Designing a minibinder against the Holliday junction resolvase RecU

The target is RecU from Thermoanaerobacteraceae, an enzyme that cuts four-way DNA junctions. The sequence used here may represent one domain of the protein.

Target sequence: MQKGGALEELVENLAVQLRLSGQGILLKQNVLWVNHGGRVFPKKGAPVDFLGVIKGIPIAIECKETASDRIQFTESHFSEKEKAFLSDFEKAGGRAFLIFAFWKHNSIYIIPYRKFIQYDKKTITNETARKLGKKVGMGTMEFVKIVVGQ

The site combines a helix near the target's N-terminus with residues from later helical, strand and loop segments. The binder is a helical miniprotein of 93 residues.

Starting design: SDDDDDEEARERAERRVLVLVLTLKQIFPGLSEDDSEELLSEVQRRVRERGIRLSREIRREVVEVGRRILRRKGVDDPEAILAKFRKMVGTVQ

Backbone model:
Amino acid sequence: MQKGGALEELVENLAVQLRLSGQGILLKQNVLWVNHGGRVFPKKGAPVDFLGVIKGIPIAIECKETASDRIQFTESHFSEKEKAFLSDFEKAGGRAFLIFAFWKHNSIYIIPYRKFIQYDKKTITNETARKLGKKVGMGTMEFVKIVVGQ
Amino acid sequence: SDDDDDEEARERAERRVLVLVLTLKQIFPGLSEDDSEELLSEVQRRVRERGIRLSREIRREVVEVGRRILRRKGVDDPEAILAKFRKMVGTVQ
Repeated sequence: MQKGGALEELVENLAVQLRLSGQGILLKQNVLWVNHGGRVFPKKGAPVDFLGVIKGIPIAIECKETASDRIQFTESHFSEKEKAFLSDFEKAGGRAFLIFAFWKHNSIYIIPYRKFIQYDKKTITNETARKLGKKVGMGTMEFVKIVVGQ
Repeated sequence: SDDDDDEEARERAERRVLVLVLTLKQIFPGLSEDDSEELLSEVQRRVRERGIRLSREIRREVVEVGRRILRRKGVDDPEAILAKFRKMVGTVQ
């Protein structure tokens, strides 16, 4: 059983629906179990939450959620290694997105990483996320339109 | 305080309602925004007023209200949609 937040559960459900409809694949990246010396231990495959291909386009997704007013981006929450990966991912021709959930506001936003990188504060509020991205209900058709669209 | 703990538990339950409603939309895209808002509002109201905290009970309320909305909308097989929903969000999943 994977331990994740409610937002990751919604993205995992979305991944199931994308595969069933033939529109794409999203794979959660948080745990790879490896056998080394007869012991099993976890190894993270990439410094993002999800990787996949949707309608032929490589997609990377990082998820953040909060029960409070702000999502935090201190080094412990969003490292330089993660930022470098997302930047390299886009240089290679993929598209990177952040998905932010603000439970106090019943809201979820998809924000292109390219827009987010211009934001230089260590926290983000619901209102700022609304300005930077698009409010979503996490439906399959809506999601594909956003990440595939130009 | 006891009031803060009660409020946190209520907020957690209402967040669970939102997740379940959005999951139902993922399974049945024909659920309109108005119907989704009705489902969310009614179940969150029940959670607040009846003090519902258990995930199983919250799911039961979403299924009950969802069934009424699906039947009102004229969906061919509401029970097939709800069966898929239950399977995806069941306590063993």

All structures and binding outcomes described here come from computation, and none from experiment.

The starting binder relies mainly on its first helix. Its Arg15 and Leu18 rest against target Trp103, and Leu18 also meets target Asn106. Binder Arg16 forms a salt bridge with target Glu9, while binder Val19 and Leu22 cover target Leu10. Binder Thr23 hydrogen-bonds to target Asn13, and binder Gln26 to the backbone of target Leu10 and Met138. From the binder's fourth helix, Met88 reaches target Asn13 and Val16. Every replacement below is in the binder, and each trial is built on and compared with the running best.

What does Val89→Thr do in the fourth helix? It is predicted to be neutral. Neither valine nor the similarly sized, more polar threonine keeps a steady contact with the target, which probably explains the indifference. The starting design remains the running best.

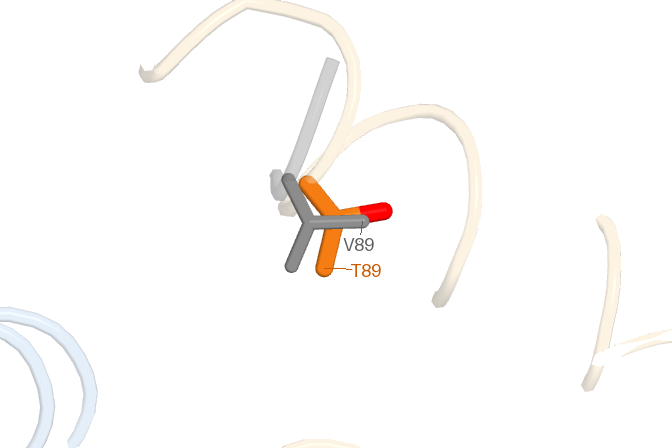
Val89→Thr is shown with the old side chain gray and the new one orange; target residues, blue in close-ups, are too distant to appear here. The close-ups each come from a single predicted structure, whose polar contacts are dashed; the text follows the consensus of the predictions, so the two can differ.

How does Gln93→Phe fare at the binder's C-terminal end? It is predicted to impair binding and is dropped. The glutamine sits in a loop with no lasting target contact, and the variant cannot be placed on the target with confidence. The contacts do not explain this loss.

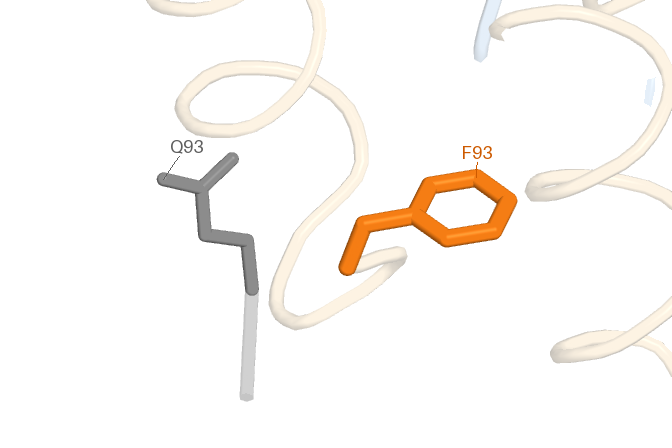
Gln93→Phe is shown with the variant laid onto the earlier design's pose and no target residue near enough to draw.

What follows from Leu18→Asn in the first helix? Predicted affinity falls, so leucine stays. Leu18 lies against target Trp103 and Asn106, whereas the variant yields no reliable binding arrangement. A small polar amide is probably a poorer partner than leucine for the broad indole ring of tryptophan.

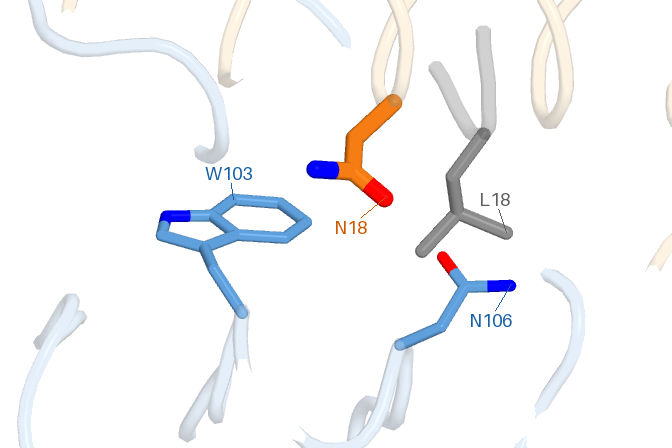
Leu18→Asn is shown beside target Trp103 and Asn106.

What happens with Gln93→His in the terminal loop? Predicted affinity is about unchanged, and the replacement is not kept. Glutamine has no steady partner, and histidine only grazes target Asn13, apparently too lightly to matter.

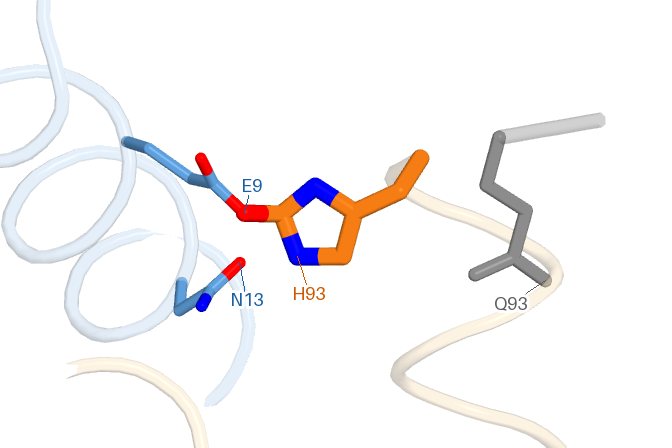
Gln93→His is shown with target Glu9 and Asn13.

How does the first helix take Leu18→Phe? The replacement is predicted to strengthen binding greatly, and this design becomes the running best. Phenylalanine keeps leucine's contacts with target Trp103 and Asn106 and extends along the target strand to Ser107 and Ile108. Its larger, flat ring seems to fill space that leucine leaves open. Elsewhere, binder Val19 now meets target Trp103, and binder Gln26 and Gln44 gain hydrogen bonds to target Asn13 and Asn106, respectively.

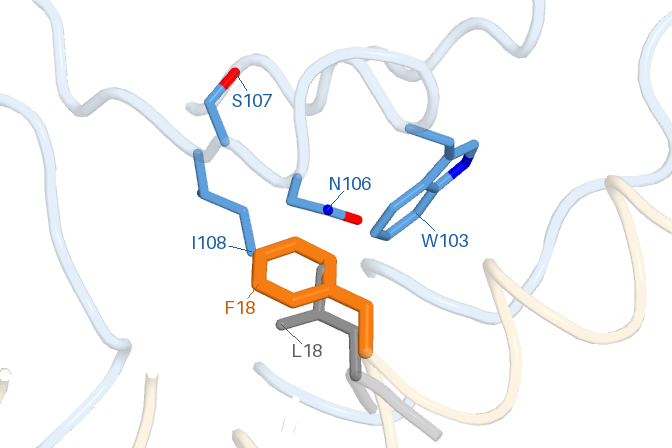
Leu18→Phe is shown among target Trp103, Asn106, Ser107 and Ile108.

What comes of combining Phe18→Leu, Leu22→Phe and Gln26→Arg in the first helix? The variant comes out far behind in the prediction and is set aside. The binder shifts, and its Leu18 touches target Ala6 and Trp103 but not the strand. Binder Phe22 keeps target Leu10 and Gly137 while taking over the patch that Phe18 occupied. Binder Arg26 hydrogen-bonds to the backbone of target Gly137, in place of glutamine's bonds to target Leu10, Asn13 and Met138. Losing the ring at position 18 plausibly contributes, but the three effects cannot be separated.

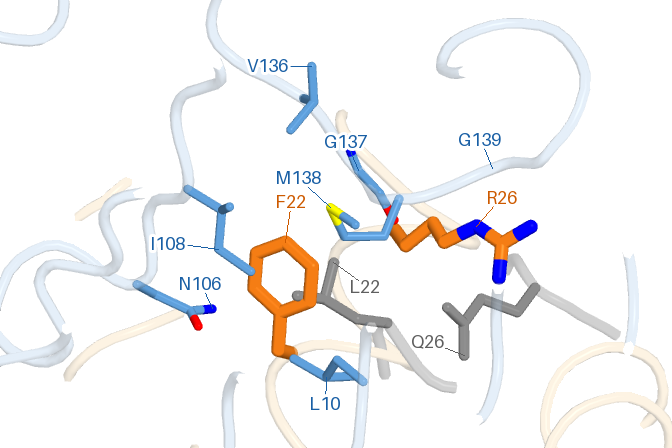
Leu22→Phe and Gln26→Arg are shown with target residues including Leu10, Asn106, Ile108, Gly137 and Met138.

Where do Phe18→His, Val19→Ile and Gln26→Val, all in the first helix, leave the design? Predicted affinity falls sharply, and none is kept. In the running best, these positions supply the packing around target Trp103 and Leu10 and hydrogen bonds to target Leu10, Asn13 and Met138. The variant has no trustworthy placement. Histidine is more polar than phenylalanine, and a valine side chain cannot hydrogen-bond, but no single replacement can be blamed.

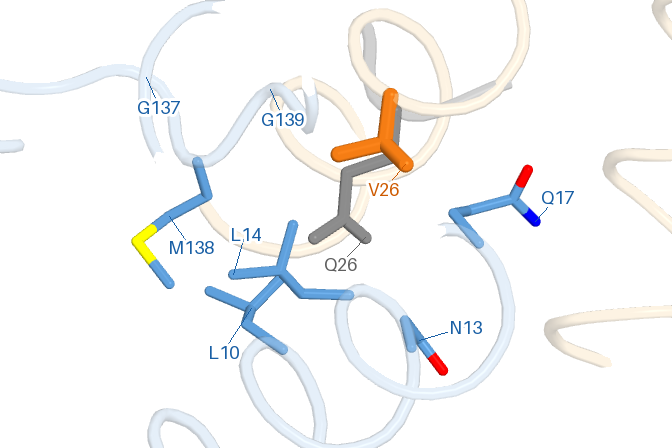
Gln26→Val, with the variant laid onto the earlier design's pose, is shown near target Leu10, Asn13, Gln17 and Met138.

What is the effect of Arg15→Tyr in the first helix? It is predicted to weaken binding, so arginine stays. Tyrosine still lies against target Trp103 and adds target Met1, but binder Leu40 and Gln44 both lose their hold on target Asn106. Those losses in the second helix may outweigh the new contact.

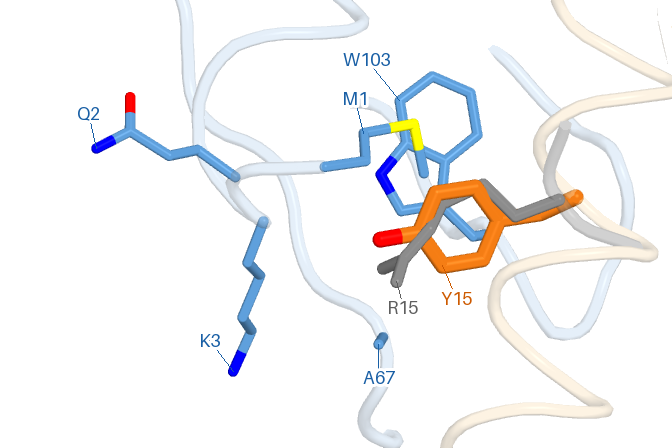
Arg15→Tyr is shown with target Met1, Gln2, Lys3, Ala67 and Trp103.

How does Gln44→Phe fare in the second helix? It is predicted to be deleterious and is discarded. Glutamine hydrogen-bonds to target Asn106, which phenylalanine merely brushes. Binder Phe18 also loses target Ser107, and binder Leu40 loses target Asn106. An amide partner seems to suit this asparagine better than a bulky nonpolar ring does.

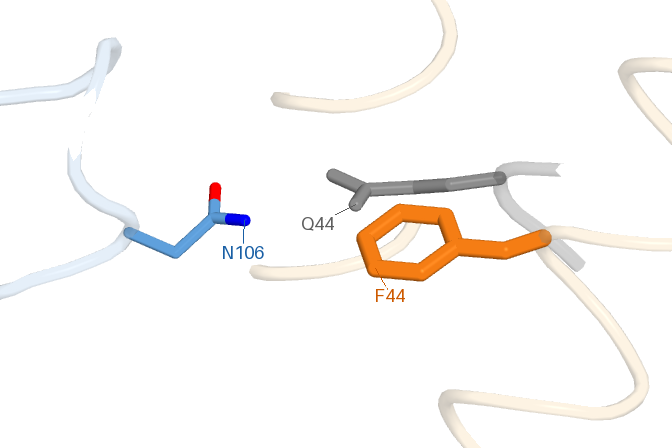
Gln44→Phe is shown next to target Asn106.

What does Phe18→Tyr do in the first helix? It is predicted to improve binding and joins the running best. The ring keeps its contacts with target Trp103, Asn106, Ser107 and Ile108, and the residue now hydrogen-bonds to the backbone of Asn106 and Ser107. Tyrosine differs only by a hydroxyl, so the gain probably comes from adding polar bonds without giving up the ring's packing.

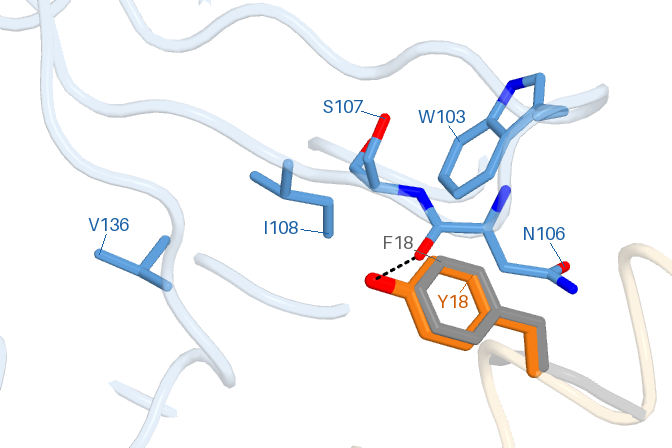
Phe18→Tyr is shown with target Trp103, Asn106, Ser107, Ile108 and Val136.

What happens when Gln26→Asp in the first helix accompanies Lys84→Arg and Met88→Val in the fourth? Predicted affinity rises, and all three are carried forward. Binder Asp26 exchanges glutamine's hydrogen bonds for new ones to target Gln17 and Thr140. Where lysine had no steady partner, binder Arg84 hydrogen-bonds to target Gln17 and lies along target Leu20. Binder Val88 touches target Asn13, Val16 and Gln17, where methionine met only Asn13.

Meanwhile, binder Tyr18 loses its contacts with target Ser107 and Ile108. Wider coverage of the target helix may more than repay that loss, although the credit belongs to the set as a whole.

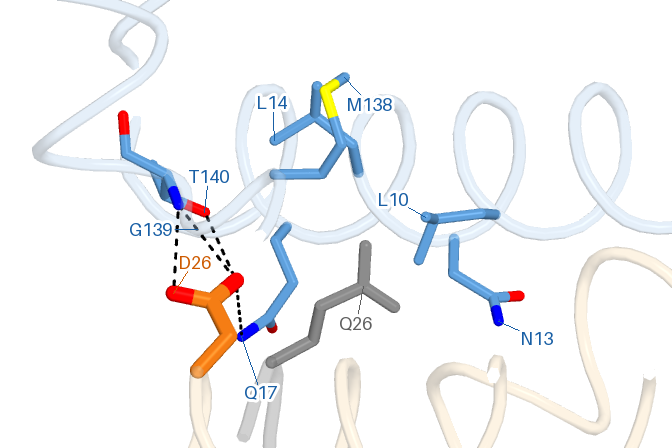
Gln26→Asp is shown with target residues including Asn13, Gln17, Met138, Gly139 and Thr140.

How does Val89→Thr behave in this altered fourth helix? It is again predicted to be neutral, and valine stays. Either side chain only skims target Asn13, suggesting that the position lies at the margin of the interface.

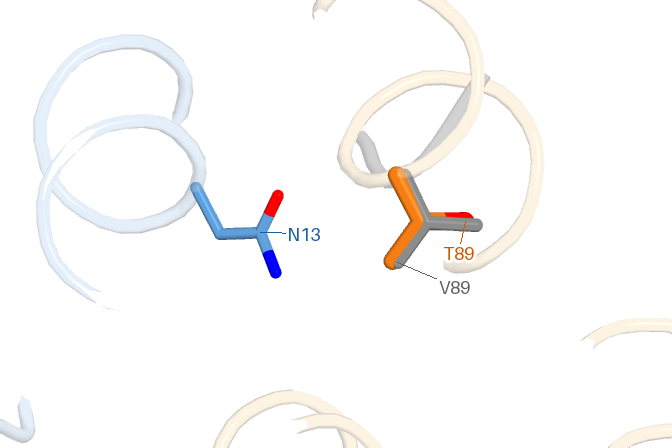
Val89→Thr is shown near target Asn13.

What results from Leu22→Val and Ile27→Thr in the first helix, together with Arg84→Lys in the fourth? The combination comes out behind in the prediction and is not kept. Binder Val22 retains target Leu10 and adds Met138, while position 27 barely reaches target Gln17 either way. Binder Lys84 gives up arginine's contacts with target Gln17 and Leu20, and binder Tyr18 loses its bond to the backbone of target Asn106. These losses could explain the result, though no replacement is tested alone.

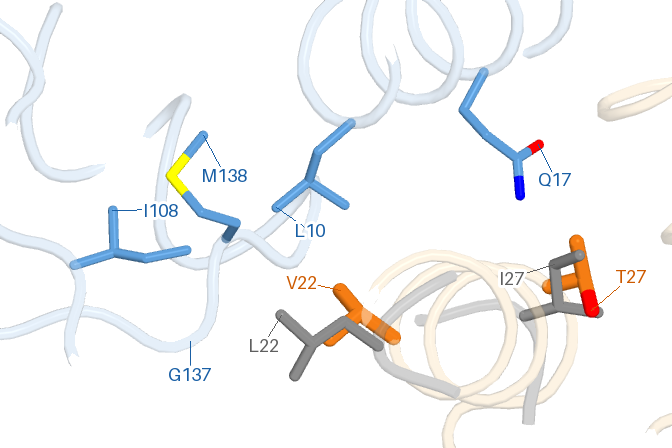
Leu22→Val and Ile27→Thr are shown with target Leu10, Gln17, Ile108, Gly137 and Met138.

What does Arg59→Lys do in the third helix? Predicted affinity stays about level, and the running best is unchanged. The positive charge is preserved, and neither residue engages the target steadily.

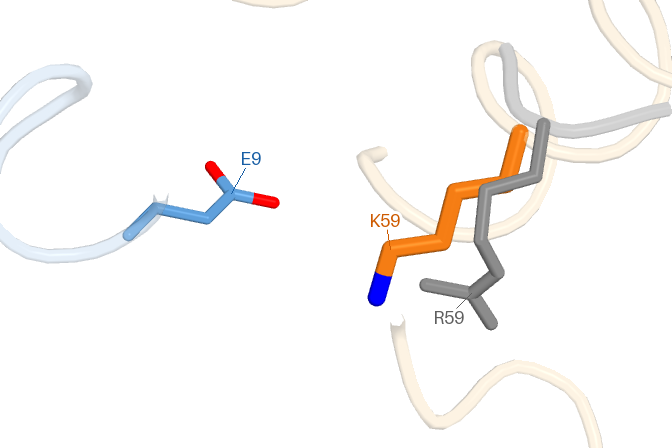
Arg59→Lys is shown with target Glu9.

How does Asp26→Tyr fare in the first helix? It comes out ahead in the prediction and gives a new running best. Aspartate's hydrogen bonds to target Gln17 and Thr140 give way to packing against target Leu14, Gln17 and Met141. Binder Tyr18 and Val21 also gain contact with target Met138, and binder Arg15 with target Ala6. The large ring appears to reach nonpolar surface beyond aspartate's range, and covering it may be worth more than the lost bonds.

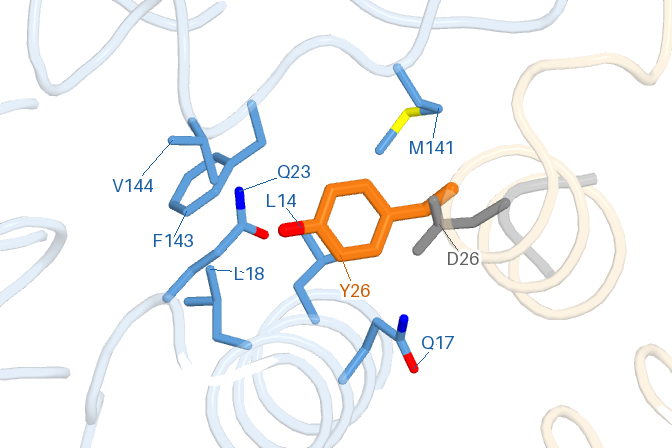
Asp26→Tyr is shown among target residues including Leu14, Gln17, Leu18, Met141 and Phe143.

What follows from Val19→Phe, Glu33→Leu and Arg84→His, in the first, second and fourth helices? Together they are predicted to impair binding severely, and they are dropped. Beforehand, binder Val19 sits against target Ala6, Glu9 and Leu10, binder Glu33 against target Met138 and Gly139, and binder Arg84 against target Gln17 and Leu20. No dependable arrangement emerges for the variant. Phenylalanine might crowd the target helix, and histidine might lack arginine's reach, but the cause is unresolved.

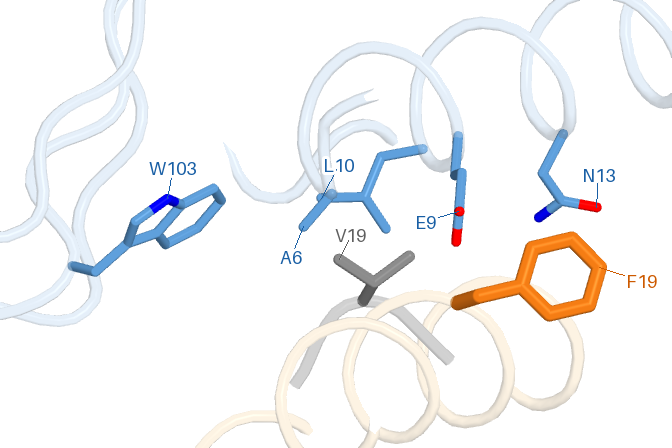
Val19→Phe is shown with target Ala6, Glu9, Leu10, Asn13 and Trp103.

What is the effect of Leu40→Gln in the second helix? It is predicted to weaken binding, so leucine stays. Both residues touch target Met138, but binder Arg15, Leu22 and Lys25 lose target Ala6, Met141 and Thr140, respectively. A polar amide may suit the methionine less well and subtly change how the binder sits.

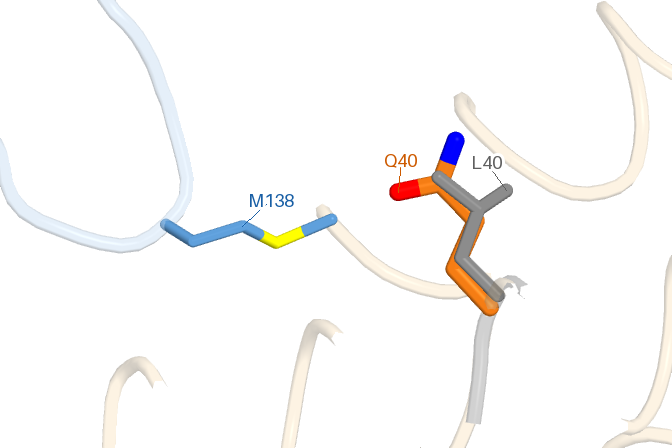
Leu40→Gln is shown beside target Met138.

The overall best design carries Leu18→Tyr, Gln26→Tyr, Lys84→Arg and Met88→Val. It comes out far ahead of the starting design in the prediction, and its interface is modelled with confidence.

Final design: SDDDDDEEARERAERRVYVLVLTLKYIFPGLSEDDSEELLSEVQRRVRERGIRLSREIRREVVEVGRRILRRKGVDDPEAILARFRKVVGTVQ

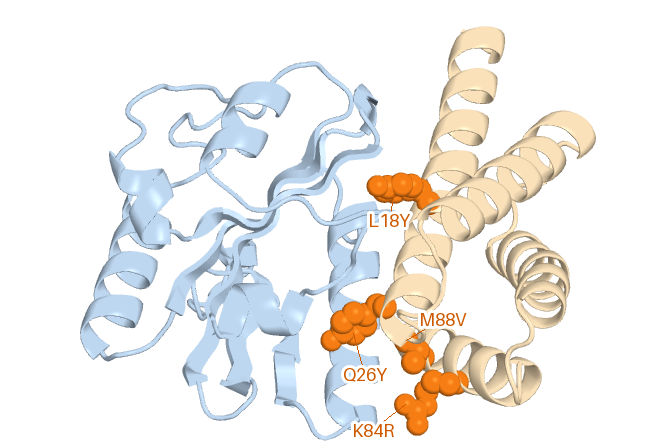
The whole final complex is shown with the target pale blue, the binder pale orange and the side chains that differ from the start as orange spheres.

The predictions favor a binder whose first helix carries two aromatic anchors. At binder position 18, beside target Trp103 and Asn106, phenylalanine does much better than leucine, and tyrosine, which can also bond to the target backbone, does better still. At binder position 26, tyrosine against target Leu14, Gln17 and Met141 is preferred to aspartate. Around these anchors, the best design keeps aliphatic Val19 and Leu22 over target Leu10, Arg16 paired with target Glu9, and Thr23 bonded to target Asn13, although none of these is tested alone.

Beyond that helix, the predictions favor nonpolar Leu40 against target Met138. They also favor long, hydrogen-bonding Arg84 and compact Val88 along the target helix, on the evidence of combined replacements only. The conservative replacements at binder positions 59 and 89 make little predicted difference. In the binder, the predictions argue against asparagine at 18, tyrosine at 15, glutamine at 40 and phenylalanine at 44 or 93, and most strongly against the tested combinations that replace Phe18 with leucine or histidine or that change Val19, Glu33 and Arg84 together.